The target was the hydrogenase maturation factor HypA from Hyphomicrobiales.

Target sequence: MHELAIAQAAIELAEQAARGRRVRRVTIEVGEFSGVLPEALSFCFDLAAQGTLLDGAELDLRKISGLARCESCAAEFDVSSELATCACGATCLVYLHGRELNVKSIELFECD

Starting nanobody, numbered sequentially along the chain: EVQLVESGGGLVQAGGSLRLSCVASGIDLYLSLLAWYRQPPGNERDWVATINPIFGLYADSVKGRFTVSRDNAKNTLYLQMNSLEPEDTATYYCWDNHSGIWGQGTLVTVSS

Co-folded model of the target and the binder:
């Protein structure tokens, strides 16, 4: 997944929602398994925001930690990758969190 | 030619739910930035939600109660409205950012 395309999509959506007002901050939730590199996304956001209502806006990246549940023993545990193995040895896991990629909110500057 | 047709409006009691549809023609929903707006009786048209292929964003007044989704096979955008309140009474419009085209609107009335 390309961080530039992700940044452009977030900027386009935020700019439409701002309806002519400048954007102060965009908050994006990024899961550990989303495939998104936070530092790369931040760099791409700053670049793509130039000349838009988001120029100079703060990007607030909120990490969502990975959480899995074993289908064999029902244990829930933190994970750092989608290649995890349960302590019981099973590899059939349901990933409850960690794949998020959401624009959570935007904050606008007030205008008269 | 771009055309948007809203449907699904009606009368519902407070606390109820409705699902609005916006059937699109002349655009590909995968390439579109689409929005829902609403116009309460006697008031200005207010932004409700925006969606593109990657993200969705909601006005604070509807966040948690309304969800936008799409069915690309039917080229249709949906607005699921839950926990409706009388203040949600409005004509709801679908809007395409690329073309600037509005739908004709569908009336939602929420009674006490």
């Amino acid at each position: 997944m390309h961080e530039l395309a992700i940044a452009q999509a977030a900027i386009e959506l935020a700019e439409q929602a701002a309806r002519g007002r400048r954007v102060r901050r965009v908050t994006i939730e990024v899961g550990e398994f989303s495939g998104v590199l936070p530092e790369a996304l931040s760099f791409c956001f700053d670049l793509a925001a130039q000349g838009t209502l988001l120029d100079g806006a703060e990007l607030d990246l909120r990490k969502i930690s990975g959480l899995a549940r074993c289908e064999s023993c029902a244990a829930e545990f933190d994970v750092s990758s989608e290649l995890a193995t349960c302590a019981c040895g099973a590899t059939c896991l349901v990933y409850l969190h960690g794949r998020e990629l959401n624009v959570k909110s935007i904050e606008l500057f007030e205008c008269d | 030619e771009v055309q948007l047709v809203e449907s699904g409006g009606g009368l519902v009691q407070a606390g109820g739910s409705l699902r609005l549809s916006c059937v699109a023609s002349g655009i590909d929903l995968y390439l579109s930035l689409l929005a829902w707006y609403r116009q309460p009786p006697g008031n200005e048209r207010d932004w409700v939600a925006t969606i593109n292929p990657i993200f969705g964003l909601y006005a604070d007044s509807v966040k948690g109660r309304f969800t936008v989704s799409r069915d690309n096979a039917k080229n249709t955008l949906y607005l699921q409205m839950n926990s409706l309140e009388p203040e949600d009474t409005a004509t709801y419009y679908c809007w395409d950012n690329h073309s600037g085209i509005w739908g004709q609107g569908t009336l939602v009335t929420v009674s006490s």

All structures and outcomes below were computed rather than measured, and remain unverified predictions.

## Mutant 1

The nanobody mutations A35→S, T50→Y and F55→I were together predicted to diminish binding relative to the starting design, the initial reference. In CDR2, T50 had packed against the target's L13 and Q16 and hydrogen-bonded to Q16, while F55 had nestled among target residues I6, A9, A10, L101, N102 and V103. A35, in CDR1, had only grazed Q16. The mutant could not be placed reliably on the target. A bulky tyrosine or the missing phenyl ring could have been responsible, but the effects were not separable.

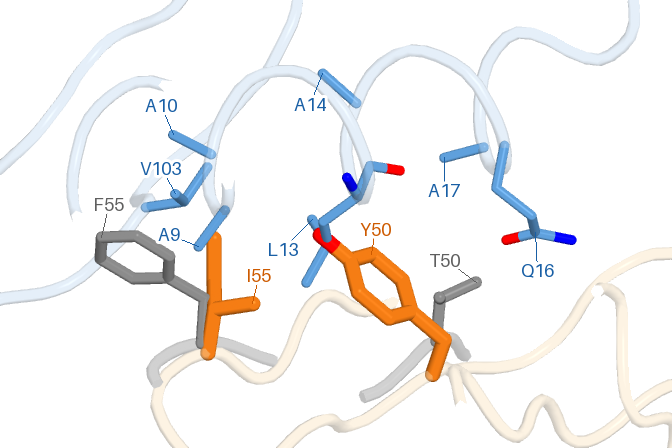
F55→I and T50→Y overlaid on the reference pose near target A9, L13, Q16 and V103, with old side chains gray, new ones orange and target residues blue. These views use one predicted model apiece and draw its polar contacts as dashes; the discussion ignores those that don't recur across predictions.

## Mutant 2

N97→D, in CDR3, was predicted to boost binding, and this mutant became the reference. The asparagine had hardly reached the target's Q16, whereas aspartate packed against it. Elsewhere, the binder's L33 lost its contact with target L13. Aspartate is nearly the same size as asparagine, so its charge may have suited the glutamine's amide, although no hydrogen bond was seen.

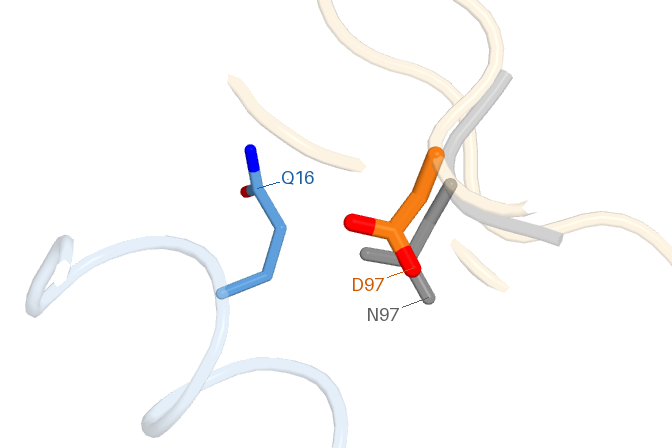
N97→D beside target Q16.

## Mutant 3

With D97→Q, predicted binding diminished sharply. Aspartate's packing against target Q16 gave way to a complex with no dependable arrangement. Glutamine is both longer and neutral, so the position may have preferred a short side chain, ideally an acidic one.

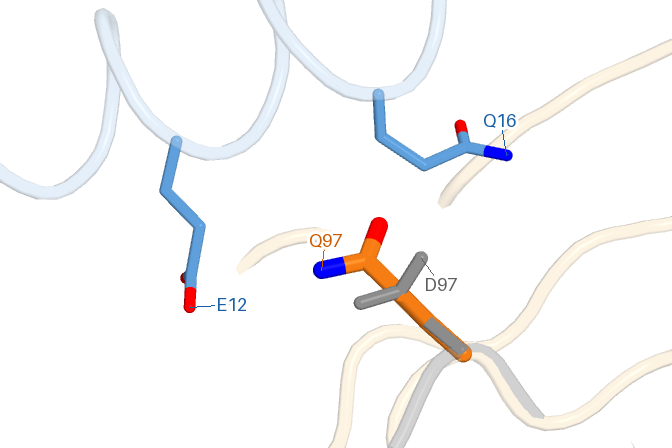
D97→Q overlaid on the reference pose, with target E12 and Q16.

## Mutant 4

Combining L33→F, I54→L and L57→F was predicted to diminish binding greatly. The binder's L33 had rested on target E12 and Q16, and its I54 on A9. Its L57, in CDR2, had bridged the target's helical L13 and strand residues S105 and I106. No convincing binding mode remained. Two new rings might have crowded the interface, but no single mutation could be blamed.

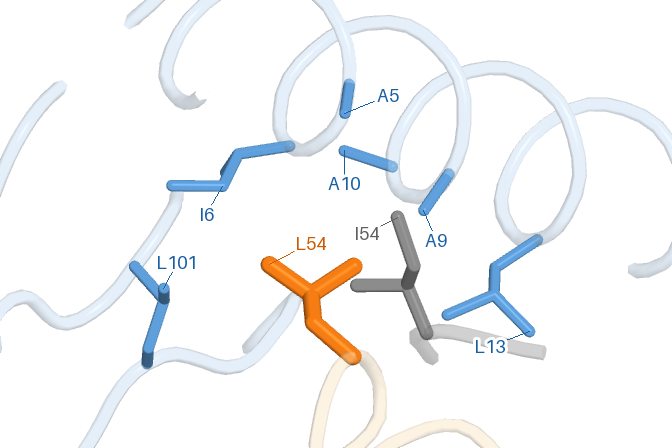
I54→L near target A5, I6 and A9.

## Mutant 5

F55→V alone was predicted to diminish binding severely. Phenylalanine had spanned the target's helix at I6, A9 and A10 and its strand at L101, N102 and V103, while the valine mutant found no clear placement. Small alanines leave room on a helix face for a large partner, and valine, though hydrophobic, was probably too short to fill it.

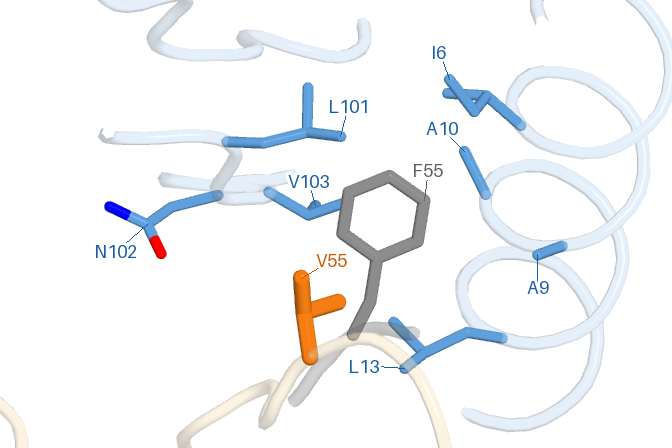
F55→V overlaid on the reference pose, among target I6, A9, A10, L101 and V103.

## Mutant 6

On its own, L57→F was predicted to diminish binding by a wide margin. Leucine had fitted against target L13, S105 and I106, but with phenylalanine the nanobody's position became uncertain. The site seemed to need a particular shape as well as a nonpolar surface. This mutation was enough to produce a large loss without the other two in mutant 4.

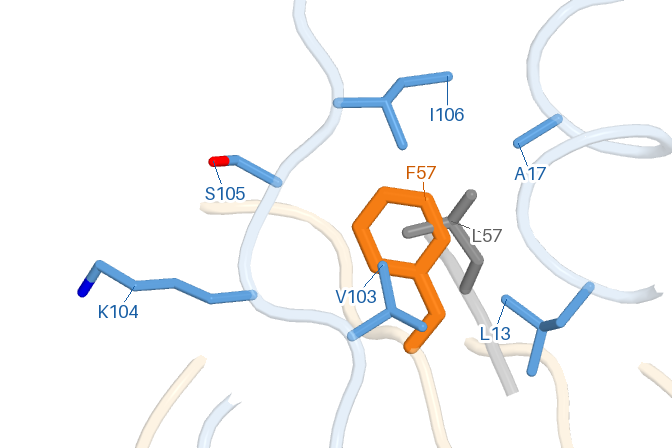
L57→F near target L13, V103, S105 and I106.

## Mutant 7

F55→V, L57→R and D97→K together were predicted to diminish binding heavily. They replaced both CDR2 residues that bridged the target's helix and strand, and reversed the charge beside target Q16. The model offered no trustworthy complex. Since F55→V had already caused a large drop alone, the result said little about either positive charge.

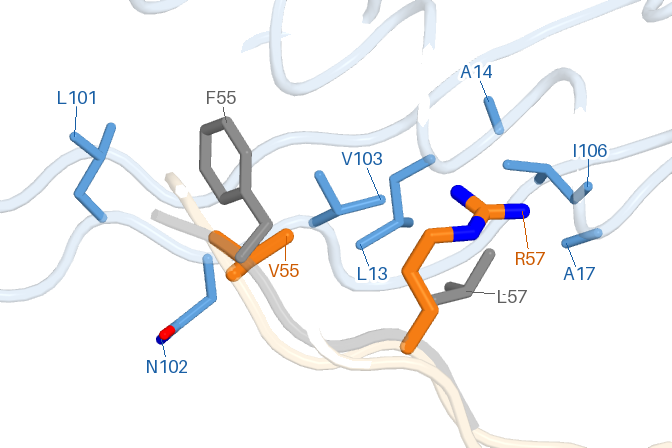
F55→V and L57→R overlaid on the reference pose, near target L13, L101, V103 and I106.

## Mutant 8

Predicted binding was greatly diminished by L33→R in CDR1. Leucine had lain against target E12 and Q16. Arginine could in principle pair with that glutamate, but no reliable arrangement emerged to support a salt bridge. A compact nonpolar group probably covered the carbon stems of these polar residues better than a long, charged one.

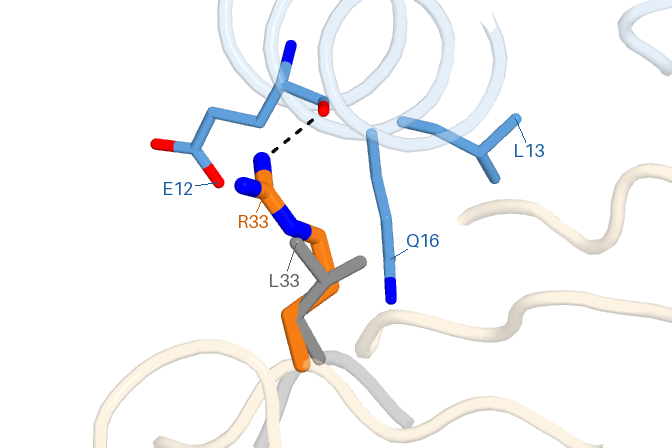
L33→R beside target E12, L13 and Q16.

## Mutant 9

F55→Y was predicted to diminish binding drastically. The mutation added only a hydroxyl to the ring seated between the target's I6, A9 and A10 and its L101–V103 stretch, yet the docking became unreliable. The pocket may have had neither room nor a hydrogen-bond partner for that group. Taken with valine, this suggested a narrow tolerance for size.

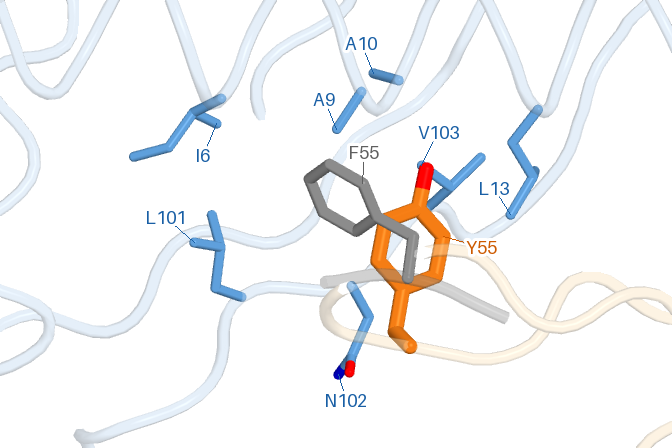
F55→Y overlaid on the reference pose, with target I6, A9, A10 and L101–V103.

## Mutant 10

For F55→E, the prediction was strongly diminished binding. The ring's broad contact with the target's helix and strand was not replaced by any well-defined interface. Glutamate supplies less nonpolar surface, and burying its charge near target I6, L101 and V103 would likely have been costly.

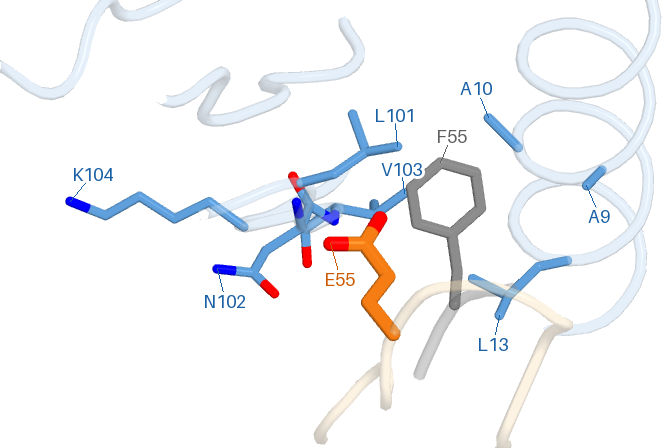
F55→E overlaid on the reference pose, near target A9, A10, L101 and V103.

## Mutant 11

I54→F, in CDR2, was predicted to diminish binding. Isoleucine had packed on target A9, and phenylalanine kept that contact while also reaching the target's M1. The contacts did not explain the loss. A chain terminus is often mobile, so touching it may have offered little in return for accommodating a larger side chain.

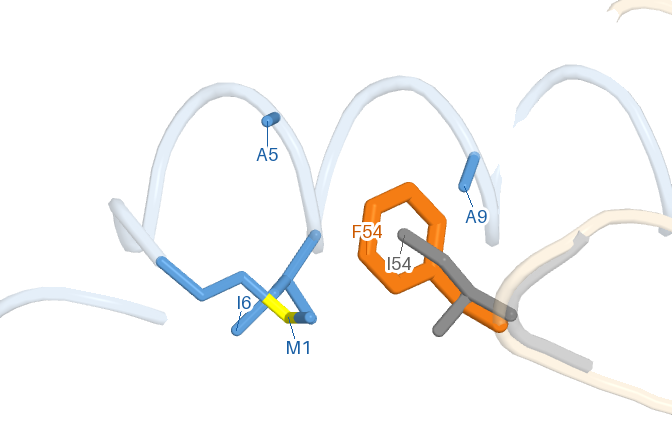
I54→F with target M1, A5, I6 and A9.

## Mutant 12

Making the CDR2 mutation G56→W was predicted to diminish binding substantially. Glycine had only brushed target L13 and V103, and the tryptophan mutant settled into no credible position. Wedged between the binder's F55 and L57, so large a residue could have collided with the target or distorted the loop presenting those two side chains.

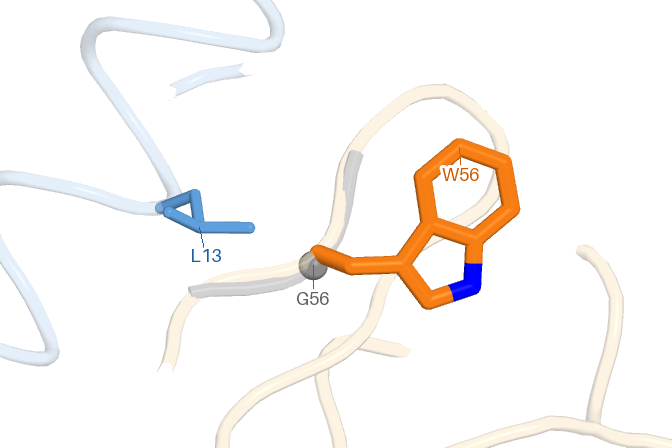
G56→W overlaid on the reference pose, beside target L13.

## Mutant 13

The combination of N52→L, F55→I and D97→Q was predicted to diminish binding sharply. In CDR2, N52 had hydrogen-bonded to the backbone of target A9 and packed on L13, and a leucine side chain cannot make that bond. The binder also gave up its pocket-filling ring and its aspartate beside target Q16, leaving the complex unresolved. D97→Q had caused a large loss alone, so the other mutations' shares were unknown.

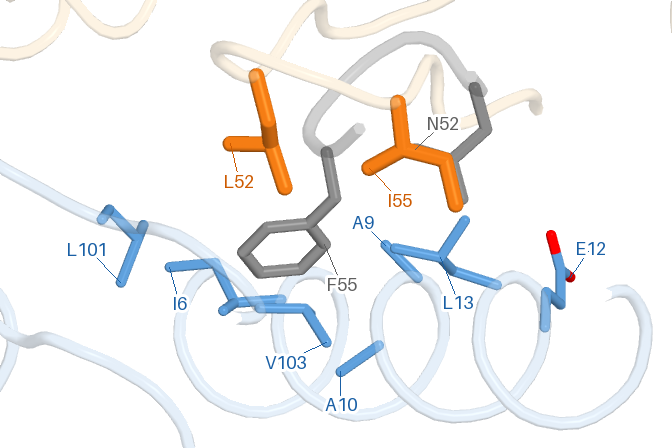
F55→I and N52→L near target A9, A10, L13 and V103.

## Mutant 14

Tested singly, L57→R was predicted to diminish binding greatly. Leucine's packing on target L13, S105 and I106 had no dependable counterpart in the mutant. Arginine brought extra length and a charge to a largely nonpolar patch and, like phenylalanine, may simply not have fitted.

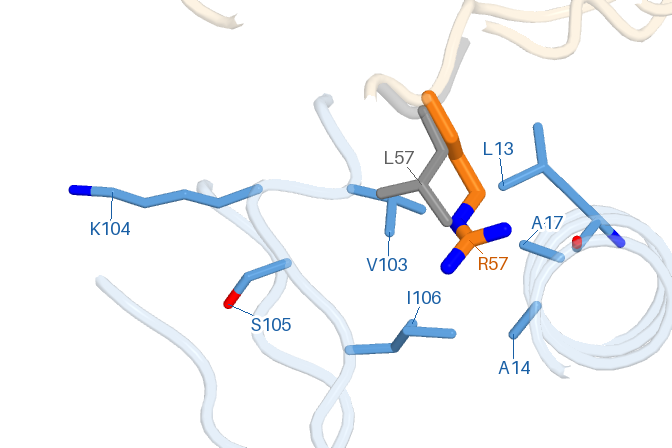
L57→R overlaid on the reference pose, near target L13, V103, S105 and I106.

## Mutant 15

N52→F was predicted to diminish binding to a large degree. Asparagine had sat close enough to the target helix to bond with the A9 backbone while touching L13. With phenylalanine, the model could not locate the binder with any certainty. Loss of the hydrogen bond and added bulk were both plausible causes.

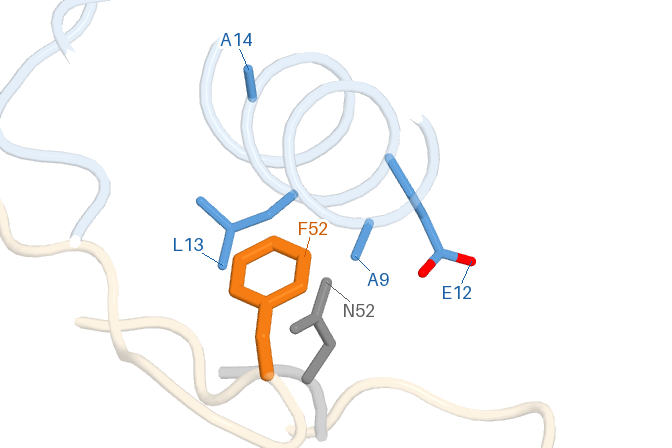
N52→F overlaid on the reference pose, with target A9, E12 and L13.

## Mutant 16

Y58→E, in CDR2, was predicted to boost binding greatly and was carried forward with N97→D as the new reference. Neither tyrosine nor glutamate touched the target consistently, and the neighbouring binder residue L57 lost its contact with target S105. Direct contacts therefore did not account for the gain. An effect on loop conformation or long-range electrostatics was possible but unproven.

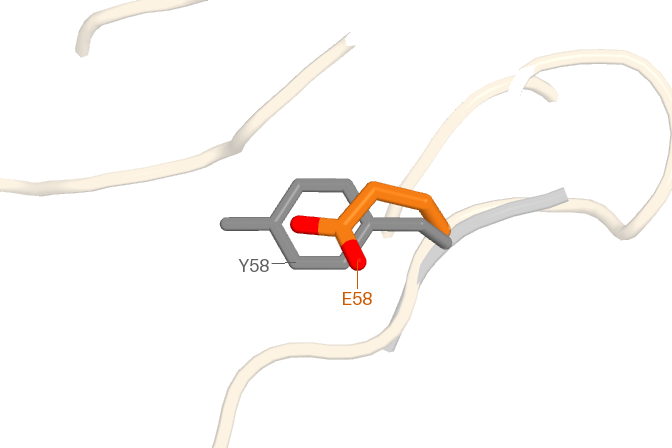
Y58→E, with no target residue close enough to be drawn.

## Mutant 17

Together, I54→W, F55→L and L57→G were predicted to diminish binding severely against the updated reference. They enlarged the residue on target A9, removed the ring from the pocket and deleted the side chain that now packed on target L13, V103 and I106. No persuasive complex resulted. The outcome agreed with earlier losses at all three positions, without isolating any one mutation.

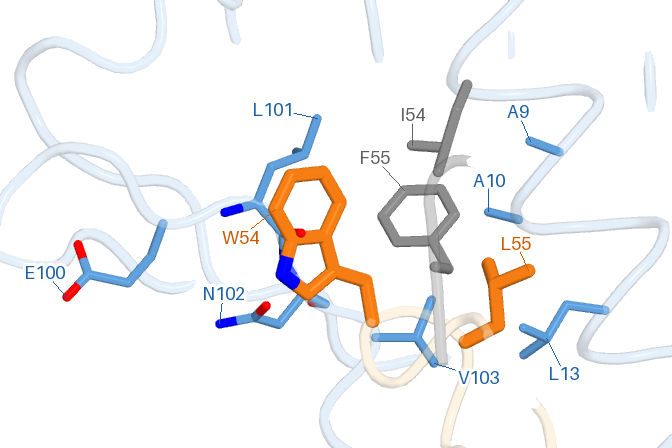
F55→L and I54→W overlaid on the reference pose, near target A9, A10, L101 and V103.

## Mutant 18

L57→V was predicted to diminish binding, though less than the large drops seen with phenylalanine and arginine. Valine touched the same target residues as leucine: L13, V103 and I106. The identity of the partners thus gave no explanation, but the shorter side chain may have packed less snugly.

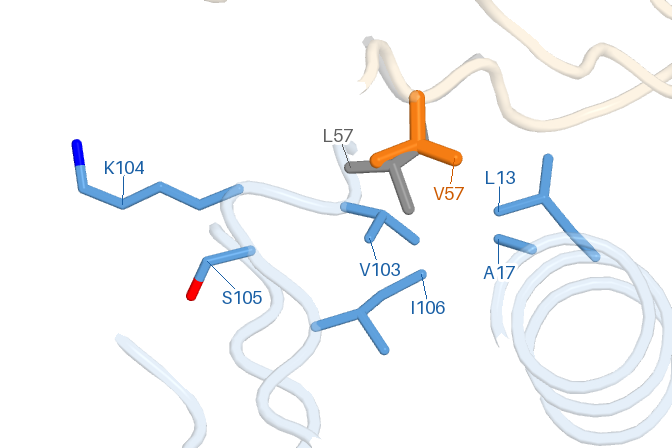
L57→V near target L13, V103 and I106.

## Mutant 19

L31→T, G56→S and G100→K were jointly predicted to boost binding, and all three were kept. Binder positions 31, in CDR1, and 100, in CDR3, had no persistent target contact before or after. Serine at 56 skimmed target L13 and V103 just as glycine had, so a small side chain appeared acceptable there.

The differences lay elsewhere in CDR3. The binder's H98 gained a hydrogen bond to target E12 and its D97 regained packing on Q16, while its W95 lost contact with Q16. A shift of that loop might explain the gain, but no individual mutation could be credited.

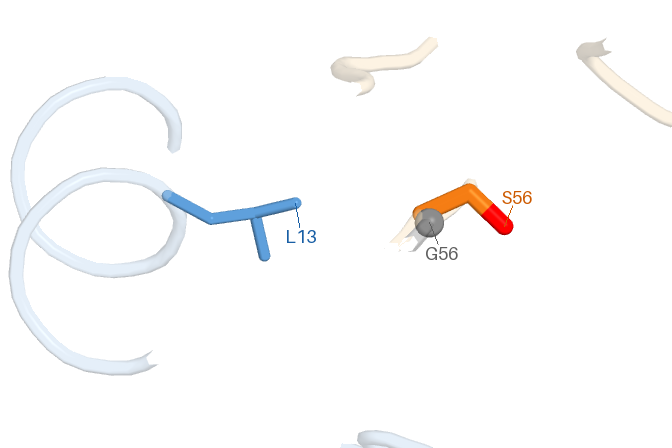
G56→S beside target L13.

## The resulting design

Mutant 19 was the best overall, carrying L31→T, G56→S, Y58→E, N97→D and G100→K. Its modelled interface was well defined, and the mutations were predicted to boost binding greatly over the starting design.

Final sequence: EVQLVESGGGLVQAGGSLRLSCVASGIDLYTSLLAWYRQPPGNERDWVATINPIFSLEADSVKGRFTVSRDNAKNTLYLQMNSLEPEDTATYYCWDDHSKIWGQGTLVTVSS

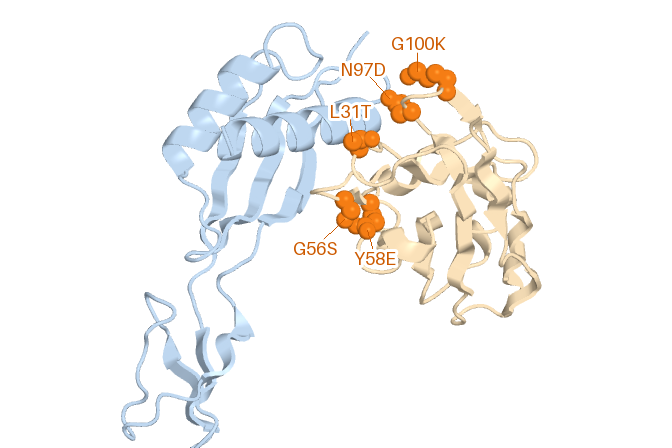
The whole final complex, with the target pale blue, the binder pale orange and side chains differing from the start as orange spheres.

## What the predictions favored

The predictions favored a CDR2 that fitted closely between the target's helix and strand. Binder F55 filled the pocket at target I6, A9, A10 and L101–V103, and L57 covered target L13, V103 and I106. Every substitution tried at either position fared worse. Nearby, the preferred binder residues were a small, hydrogen-bonding N52 at the target's A9 backbone, an aliphatic I54 on A9, and glycine or serine at 56.

Farther along the helix, target Q16 was a hub. It formed hydrogen bonds with binder Y37 and T50 and packed against the compact L33 and the short, acidic D97. Binder H98 bonded to target E12. From the framework, W47 covered target A17 and R19, and K63 bonded to the target's K104 backbone, though Y37, W47, K63 and H98 were never varied.

The models argued against extra bulk at binder positions 52, 54, 56 and 57, a charge at 55 or 57, arginine at 33, and glutamine at 97. They favored leaving the hydrophobic contacts intact and varying their surroundings, where E58 gave the largest predicted gain without any steady contact of its own.